The surface this nanobody covers is a patch of short helices and loops on an AcrR-family transcriptional regulator, where lysines lie among aromatic and aliphatic side chains. Every structure and binding effect described here comes from computation, not measurement.

Target sequence: MAQRSKKDHIVACALPLFLEHGFKGTSIDMVVRASEVSKPTVYNHFPDKAALMLAVMLAWIENNKPLIMPVKDMDALDAFIRTHWLTDQAIRLYALVIGEGRRFPAARKLFWEQFDRLWQVAFGYVCERSPNLERAVVEPRLQRQLLDRLRQQ

Starting nanobody, numbered sequentially rather than by an antibody scheme: QVQLVESGGGLVQPGGSLRLSCAASGSIVSEYDMGWYRQAPGKQRELVAHINRYGKPDYADSVKGRFTISRDNAKNTVYLQMNSLKPEDTAVYYCNEEDDSDDPDSGGGPWDGHSWGQGTQVTVSS

Backbone model:
């Protein structure tokens, strides 16, 4: 039976730290304590914090890919947005990327291209499969929902 | 300004031993976590041994059981005892300090930018 690598374990433990403390607020000792992996091992897998953030973002995006399904009306659209796109974790990552993304440019690029943009494309297909939804009405609603959620952070 | 000077490297045969020294000026090593790093040509620098300010050591798996980090606070010096040396241990060895790694504004921890000295060359060859 294959066991999870120390690298994958470090990545899994680092995500909640970045979400709670931010990029700047996460130290190697916090990661060492949370993962129970030695400091040399953490450093040698991730010699800088941006490399760890990139690995965290890759893993998170793989588990948070867009969903395309028909949506009955605007109330169902709002529920779909909260459940699948603008989850609590996603909102925290939007806030982190907007506020600190210049410190982790590779992970920032990945988030915009492989999460945010793919969701924008996915909502186009959701509208095509949803006779009661018009793209011209949906697109401003998506941006309003994201902005409103970020203001609550 | 903190200055760290590494010494004690040399040429040894496989299975041999060396003791590296890291003498500090401009700081008191007992107030810092200390690390020994190494870098072979064409490879990334790696942290091989770490000792916190309370004296607890930690090691990379590749050197565990062969290397021992220690500090002598009276001499303001950190040591790396290297036993059972292998050709894979060939590298330039560096020491460095960590300030408070739980305070992200202090510039502590190995993820923060470091000033590196010239290091000391260790060559393990038959």
């Amino acid at each position: 039976m294959a066991q999870r690598s120390k690298k994958d374990h470090i990545v899994a433990c680092a995500l909640p730290l970045f979400l709670e403390h931010g990029f700047k607020g996460t130290s190697i000792d916090m990661v060492v304590r949370a993962s129970e992996v030695s400091k040399p091992t953490v450093y040698n897998h991730f010699p800088d914090k941006a490399a760890l953030m990139l690995a965290v973002m890759l893993a998170w995006i793989e588990n948070n890919k867009p969903l395309i399904m028909p949506v009955k009306d605007m109330d169902a659209l709002d529920a779909f947005i909260r459940t699948h796109w603008l989850t609590d974790q996603a909102i925290r990552l939007y806030a982190l990327v907007i506020g600190e993304g210049r410190r982790f440019p590779a992970a920032r690029k990945l988030f915009w291209e492989q999460f945010d943009r793919l969701w924008q494309v996915a909502f186009g297909y959701v509208c095509e499969r949803s006779p009661n939804l018009e793209r011209a009405v949906v697109e401003p609603r998506l941006q309003r929902q994201l902005l409103d959620r970020l203001r609550q952070q | 300004q903190v200055q760290l000077v590494e010494s004690g490297g040399g040429l040894v045969q496989p299975g041999g031993s060396l003791r590296l020294s890291c003498a500090a000026s401009g700081s008191i090593v007992s107030e810092y976590d200390m690390g020994w790093y190494r870098q072979a040509p064409g490879k990334q620098r790696e942290l091989v041994a770490h000792i916190n300010r309370y004296g607890k050591p930690d090691y990379a798996d590749s050197v565990k059981g062969r290397f021992t980090i220690s500090r002598d606070n009276a001499k303001n010096t950190v040591y790396l005892q290297m036993n059972s040396l292998k050709p894979e241990d060939t590298a330039v060895y560096y020491c460095n300090e960590e300030d408070d790694s739980d305070d992200p504004d202090s510039g502590g921890g190995p993820w923060d930018g470091h000033s590196w000295g010239q290091g000391t060359q260790v060559t393990v060859s038959s």

At the start, the binder's CDR3 sets W111 into a pocket formed by target S27, I28, V31, P47, D48, K49 and L52, while P110 leans on target I28, K39 and Y43. Framework Y37 and L47 also meet target Y43. In CDR2, D58 lies against target S38 and P40 and hydrogen-bonds to the backbone of K39, whose side chain pairs with binder D33 and E98. Each mutant is built on the running best and compared with it.

The first mutant, D58->N, Y59->H, S101->D and P110->W, seems to hurt predicted binding. The pose shifts, and W110 takes over the pocket, displacing W111 toward target Y43. N58 loses the hydrogen bond to target K39, and D101 gives up serine's bond to target D29. The new tryptophan may simply be competing with the old one.

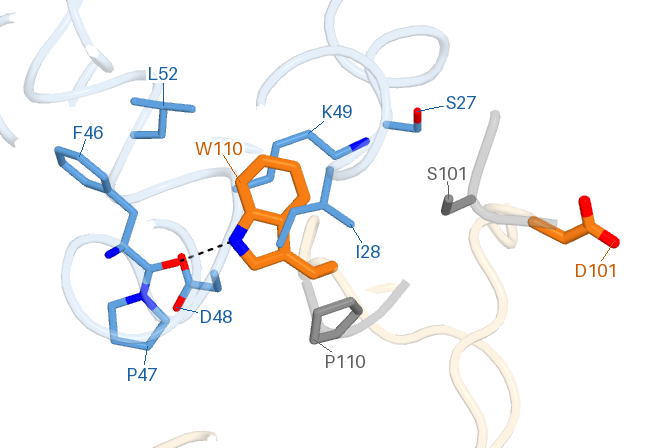
P110->W and S101->D, with the old binder laid onto the new pose near target I28, F46 and K49; old side chains are gray, new ones orange and target residues blue. Here and below, any dashes link polar atoms that lie close in one sampled model; some don't hold up in repeat predictions, and the text doesn't count them.

With D33->Y, D58->T, D105->N and P110->V, the binder is predicted to grip the target far worse. No reliable pose emerges. The substitutions remove the acids that paired with target K39 and K24 and alter both D58 and P110, so the blame cannot be assigned.

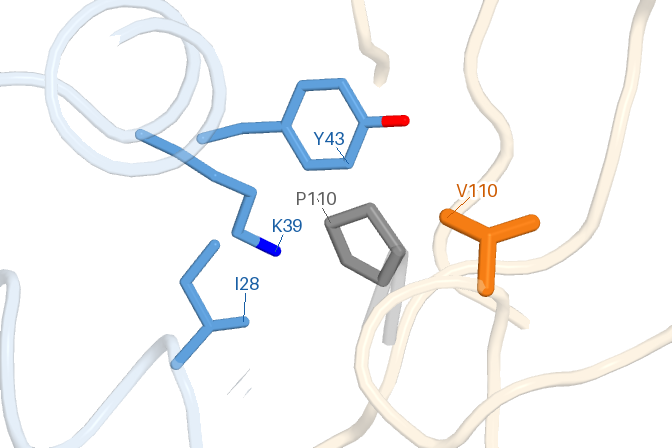
P110->V beside target I28, K39 and Y43.

The combination D33->N, D58->S, Y59->F and D105->S appears highly unfavorable to computed binding. Again the binder cannot be placed with confidence. The same aspartates become neutral, which plausibly weakens attraction to the target's lysines.

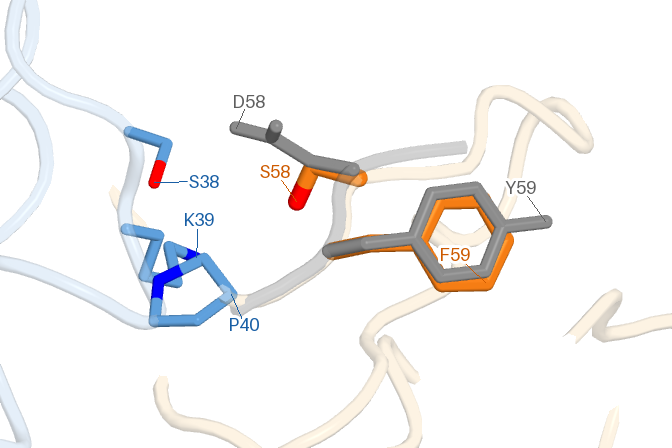
D58->S and Y59->F beside target S38, K39 and P40.

Predicted binding strength for Y54->R is about level with the running best. Neither side chain at this CDR2 position makes lasting contact with the target, which probably explains the indifference. The tyrosine stays.

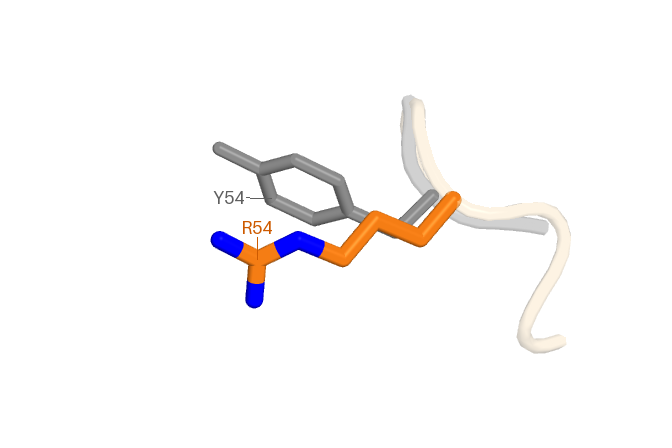
Y54->R, with no target residue close enough to draw.

Together, D58->E, E98->P, D102->H and P104->M are predicted to leave a much poorer binder, with no trustworthy pose. E98 and D102 had formed salt bridges with target K39 and R33, and P104 had rested on target K24. Moving a proline within CDR3 could also reshape the loop.

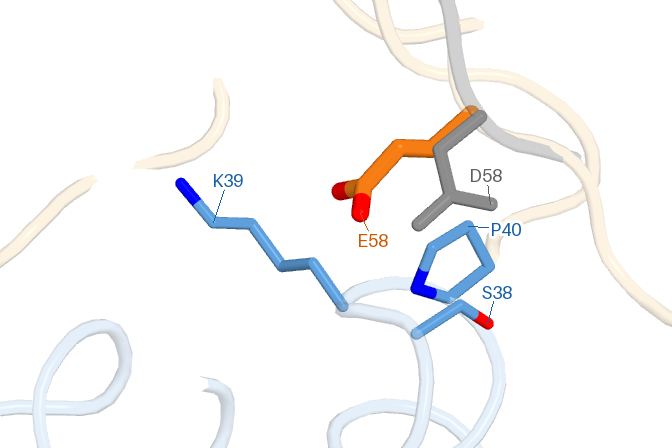
D58->E beside target S38, K39 and P40.

For S101->G, the computed result is a gain in binding, and this mutant becomes the running best. Serine's hydrogen bond to target D29 disappears, and binder D33, L47 and H50 lose interactions with target K39, while the backbone of binder Y59 gains a hydrogen bond to target S38. Those contacts hardly explain an improvement. Glycine may let CDR3 adopt a more comfortable backbone shape.

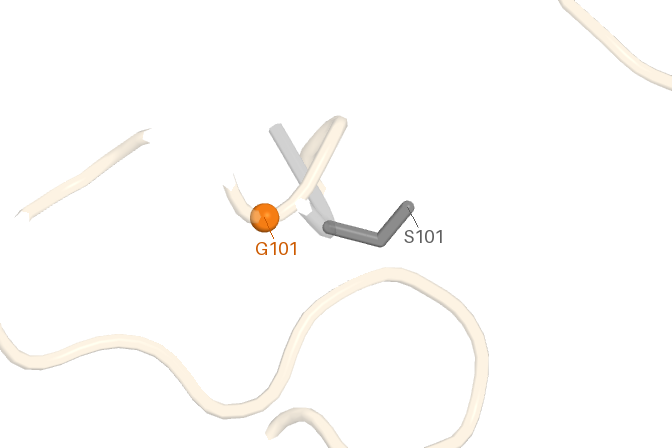
S101->G, with the old binder laid onto the new pose and no target residue near enough to show.

The G109->A substitution seems to hurt in the model. Both residues only graze target I28. Binder L47, H50 and E98 recover interactions with target K39, but the Y59 bond to target S38 goes. A methyl group just before P110 may restrict a turn that prefers glycine.

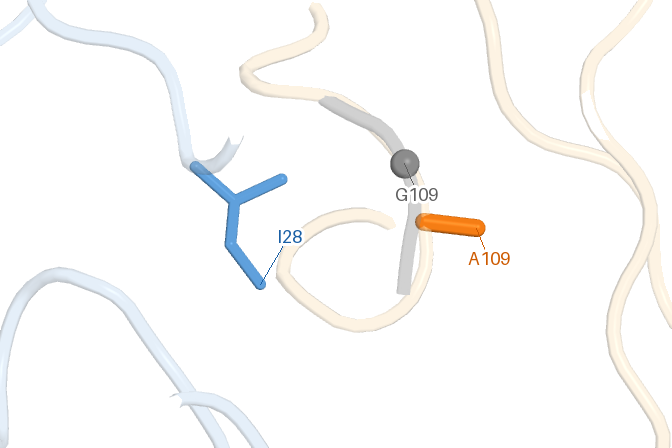
G109->A beside target I28.

With I28->D, V29->I and E31->I in its CDR1, plus Y54->R, the binder is expected to grip worse. None of these positions holds the target before or after, and binder D33 and E98 even regain salt bridges to target K39. The contacts leave this loss unexplained.

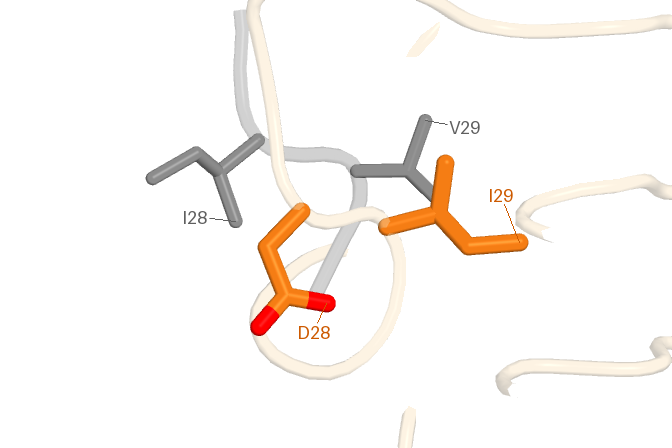
Binder I28->D and V29->I, with no target residue within drawing range.

Placed in the running best, D33->A looks strongly unfavorable to predicted binding. The aspartate sat near the like-charged target D29, yet removing that apparent repulsion does not help. Alanine makes no steady contact, and the Y59 bond to target S38 is lost. A polar group here may help organize the binder's surface facing target K39.

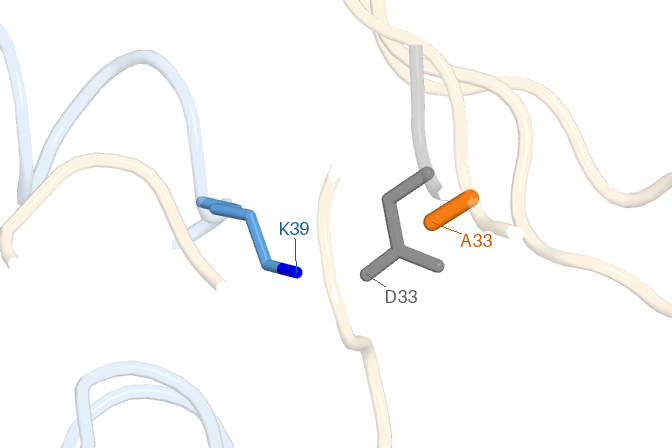
D33->A beside target K39.

Modelled binding strength for D33->W is far lower than for the running best, and no convincing pose is found. A bulky ring probably fits badly by the charged target D29 and K39. Taken with alanine, this suggests that both size and polarity matter here.

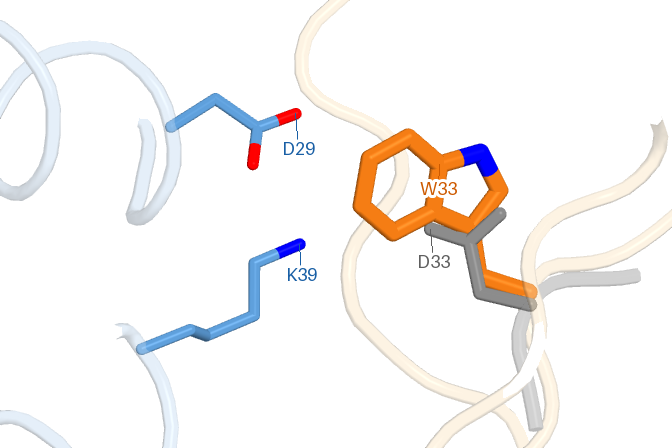
D33->W beside target D29 and K39.

Against the running best, Y59->K, D105->I, G108->D and W111->E are predicted to make a far poorer binder. The complex has no dependable pose. W111 had filled the pocket and hydrogen-bonded to the backbone of target F46. Glutamate cannot supply that broad nonpolar surface or donate that bond, making it the likeliest culprit, though it is not tested alone.

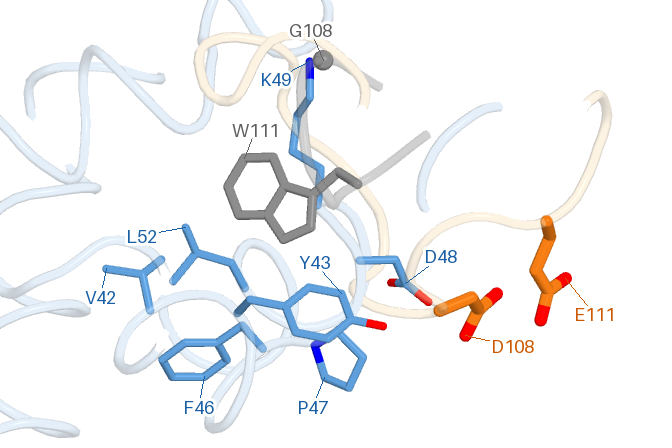
W111->E and G108->D, laid onto the earlier pose near target Y43, F46, P47 and K49.

The mutant with Y54->R, D99->E, G107->D and P110->S shows a computed loss of binding. D107 forms a salt bridge with target R103, but S110 merely brushes target P47 and D48, abandoning proline's seat on target I28, K39 and Y43. Binder Y37 also leaves target Y43. The new charge pair apparently cannot repay the lost packing.

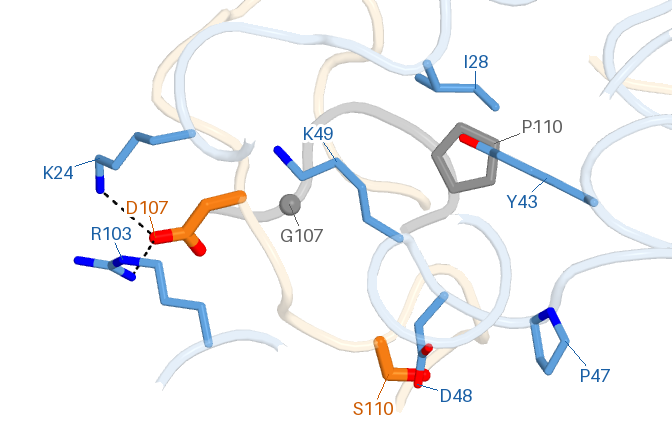
G107->D and P110->S among target I28, Y43, P47 and R103.

The set D33->N, E98->D, D99->E and G113->A seems to help predicted binding, and all four are carried forward. None of the new residues steadily touches the target, but binder W111 trades contact with target S27 for Y43. Asparagine keeps aspartate's size and polarity without its charge near target D29, an appealing explanation. However, no substitution is isolated, and N33 also appeared in a much poorer combination earlier.

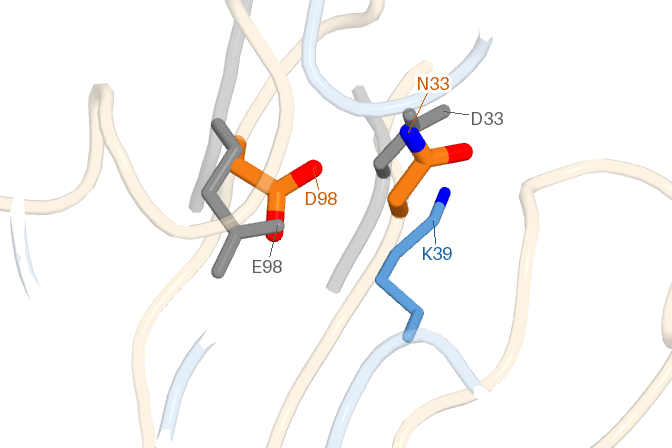
D33->N and E98->D near target K39.

With Y59->D, P104->H, S106->D and P110->S, the modelled grip is much worse. The pose shifts, H104 only skims target K24, and S110 again leaves proline's seat. Binder D58 and G107 lose their hydrogen bonds to the backbone of target K39 and I28. Removing both prolines may leave CDR3 too loose.

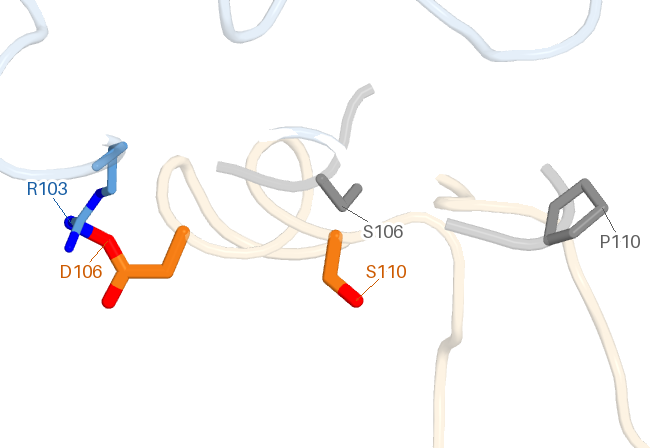
P110->S and S106->D, with the old binder laid onto the new pose near target R103.

It seems that D100->Y is very unfavorable to computed binding. Although it removes an acid near target D29, the tyrosine finds no stable partner, and the backbone bond between binder G107 and target I28 breaks. D100 may matter for shaping the loop, despite its like-charged neighbor.

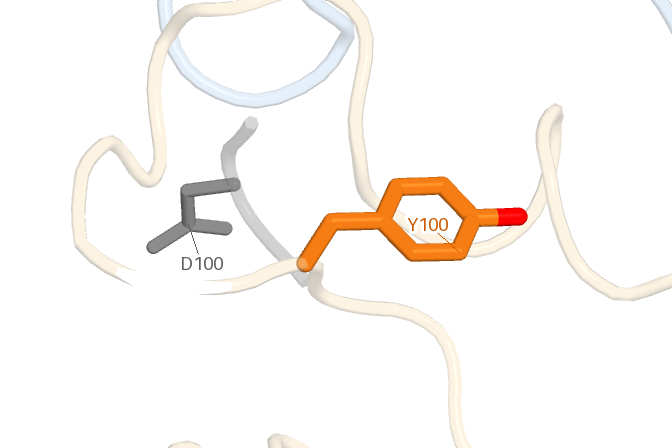
D100->Y, with the old binder laid onto the new pose and no target residue close enough to appear.

Expected binding strength for D58->V, D105->W, S106->L and P110->D falls far below the running best, with no credible pose. Valine cannot make D58's hydrogen bond, tryptophan cannot keep the salt bridge D105 now forms with target R103, and D110 brings charge to a spot beside target I28 and Y43. Any of these could contribute.

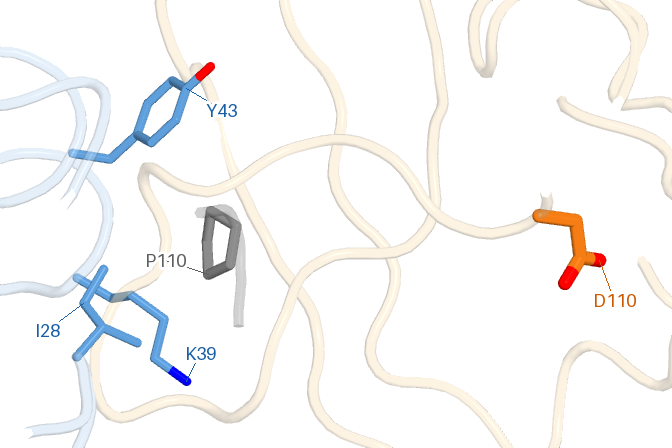
P110->D, laid onto the earlier pose beside target I28, K39 and Y43.

The substitutions P104->Q, G108->H, P110->W and W111->I are predicted to leave the binder far poorer. W110 enters the pocket and bonds to the backbone of target F46, while H108 meets target S27 and I28. But I111 only grazes target P47, and Q104 scarcely reaches target K24. Filling the pocket from the neighboring position is apparently not enough when both prolines are gone.

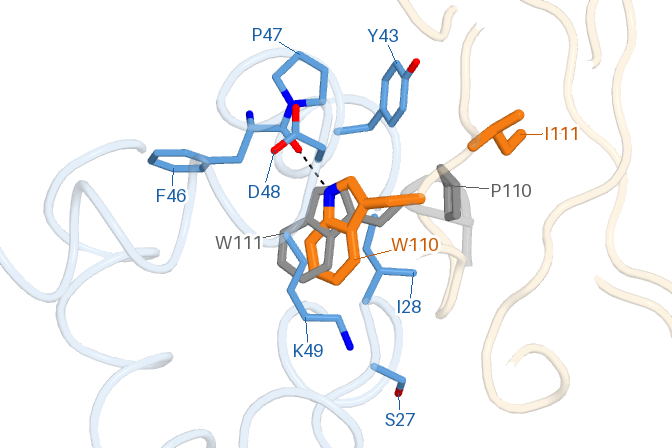
P110->W and W111->I, with the old binder laid onto the new pose near target I28, Y43, F46 and K49.

The best design overall carries D33->N, E98->D, D99->E, S101->G and G113->A. It is predicted to bind better than the start, with moderate confidence in its modelled interface.

Final sequence: QVQLVESGGGLVQPGGSLRLSCAASGSIVSEYNMGWYRQAPGKQRELVAHINRYGKPDYADSVKGRFTISRDNAKNTVYLQMNSLKPEDTAVYYCNEDEDGDDPDSGGGPWDAHSWGQGTQVTVSS

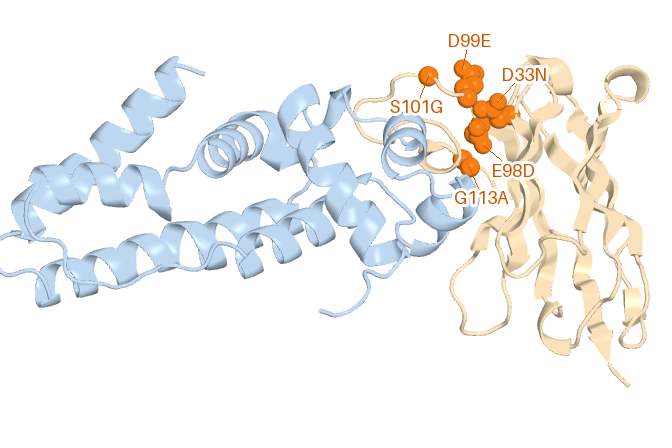
The final complex, with the target pale blue, the binder pale orange and side chains that differ from the start as orange spheres.

The predictions favor a tryptophan at binder position 111, set among target I28, Y43, P47, K49 and L52 and bonded to the F46 backbone, with proline at 110 beside it. They favor aspartate at 58 against target S38, K39 and P40. Every mutant altering these positions fares worse, though always alongside other substitutions. Binder Y37 and L47 cover target Y43, P104 rests on target K24, and D61 and D105 supply acids for target K6 and R103.

Single substitutions point to glycine at binder positions 101 and 109, aspartate over tyrosine at 100, and a small polar residue at 33, where both designs that improved carry aspartate or asparagine. The predictions argue against stripping away the CDR3 prolines, moving the tryptophan, or replacing an acid with a nonpolar side chain merely because it lies near target D29. An extra salt bridge is no guarantee either, since the computed gains here come from residues that end up with no steady target contact of their own.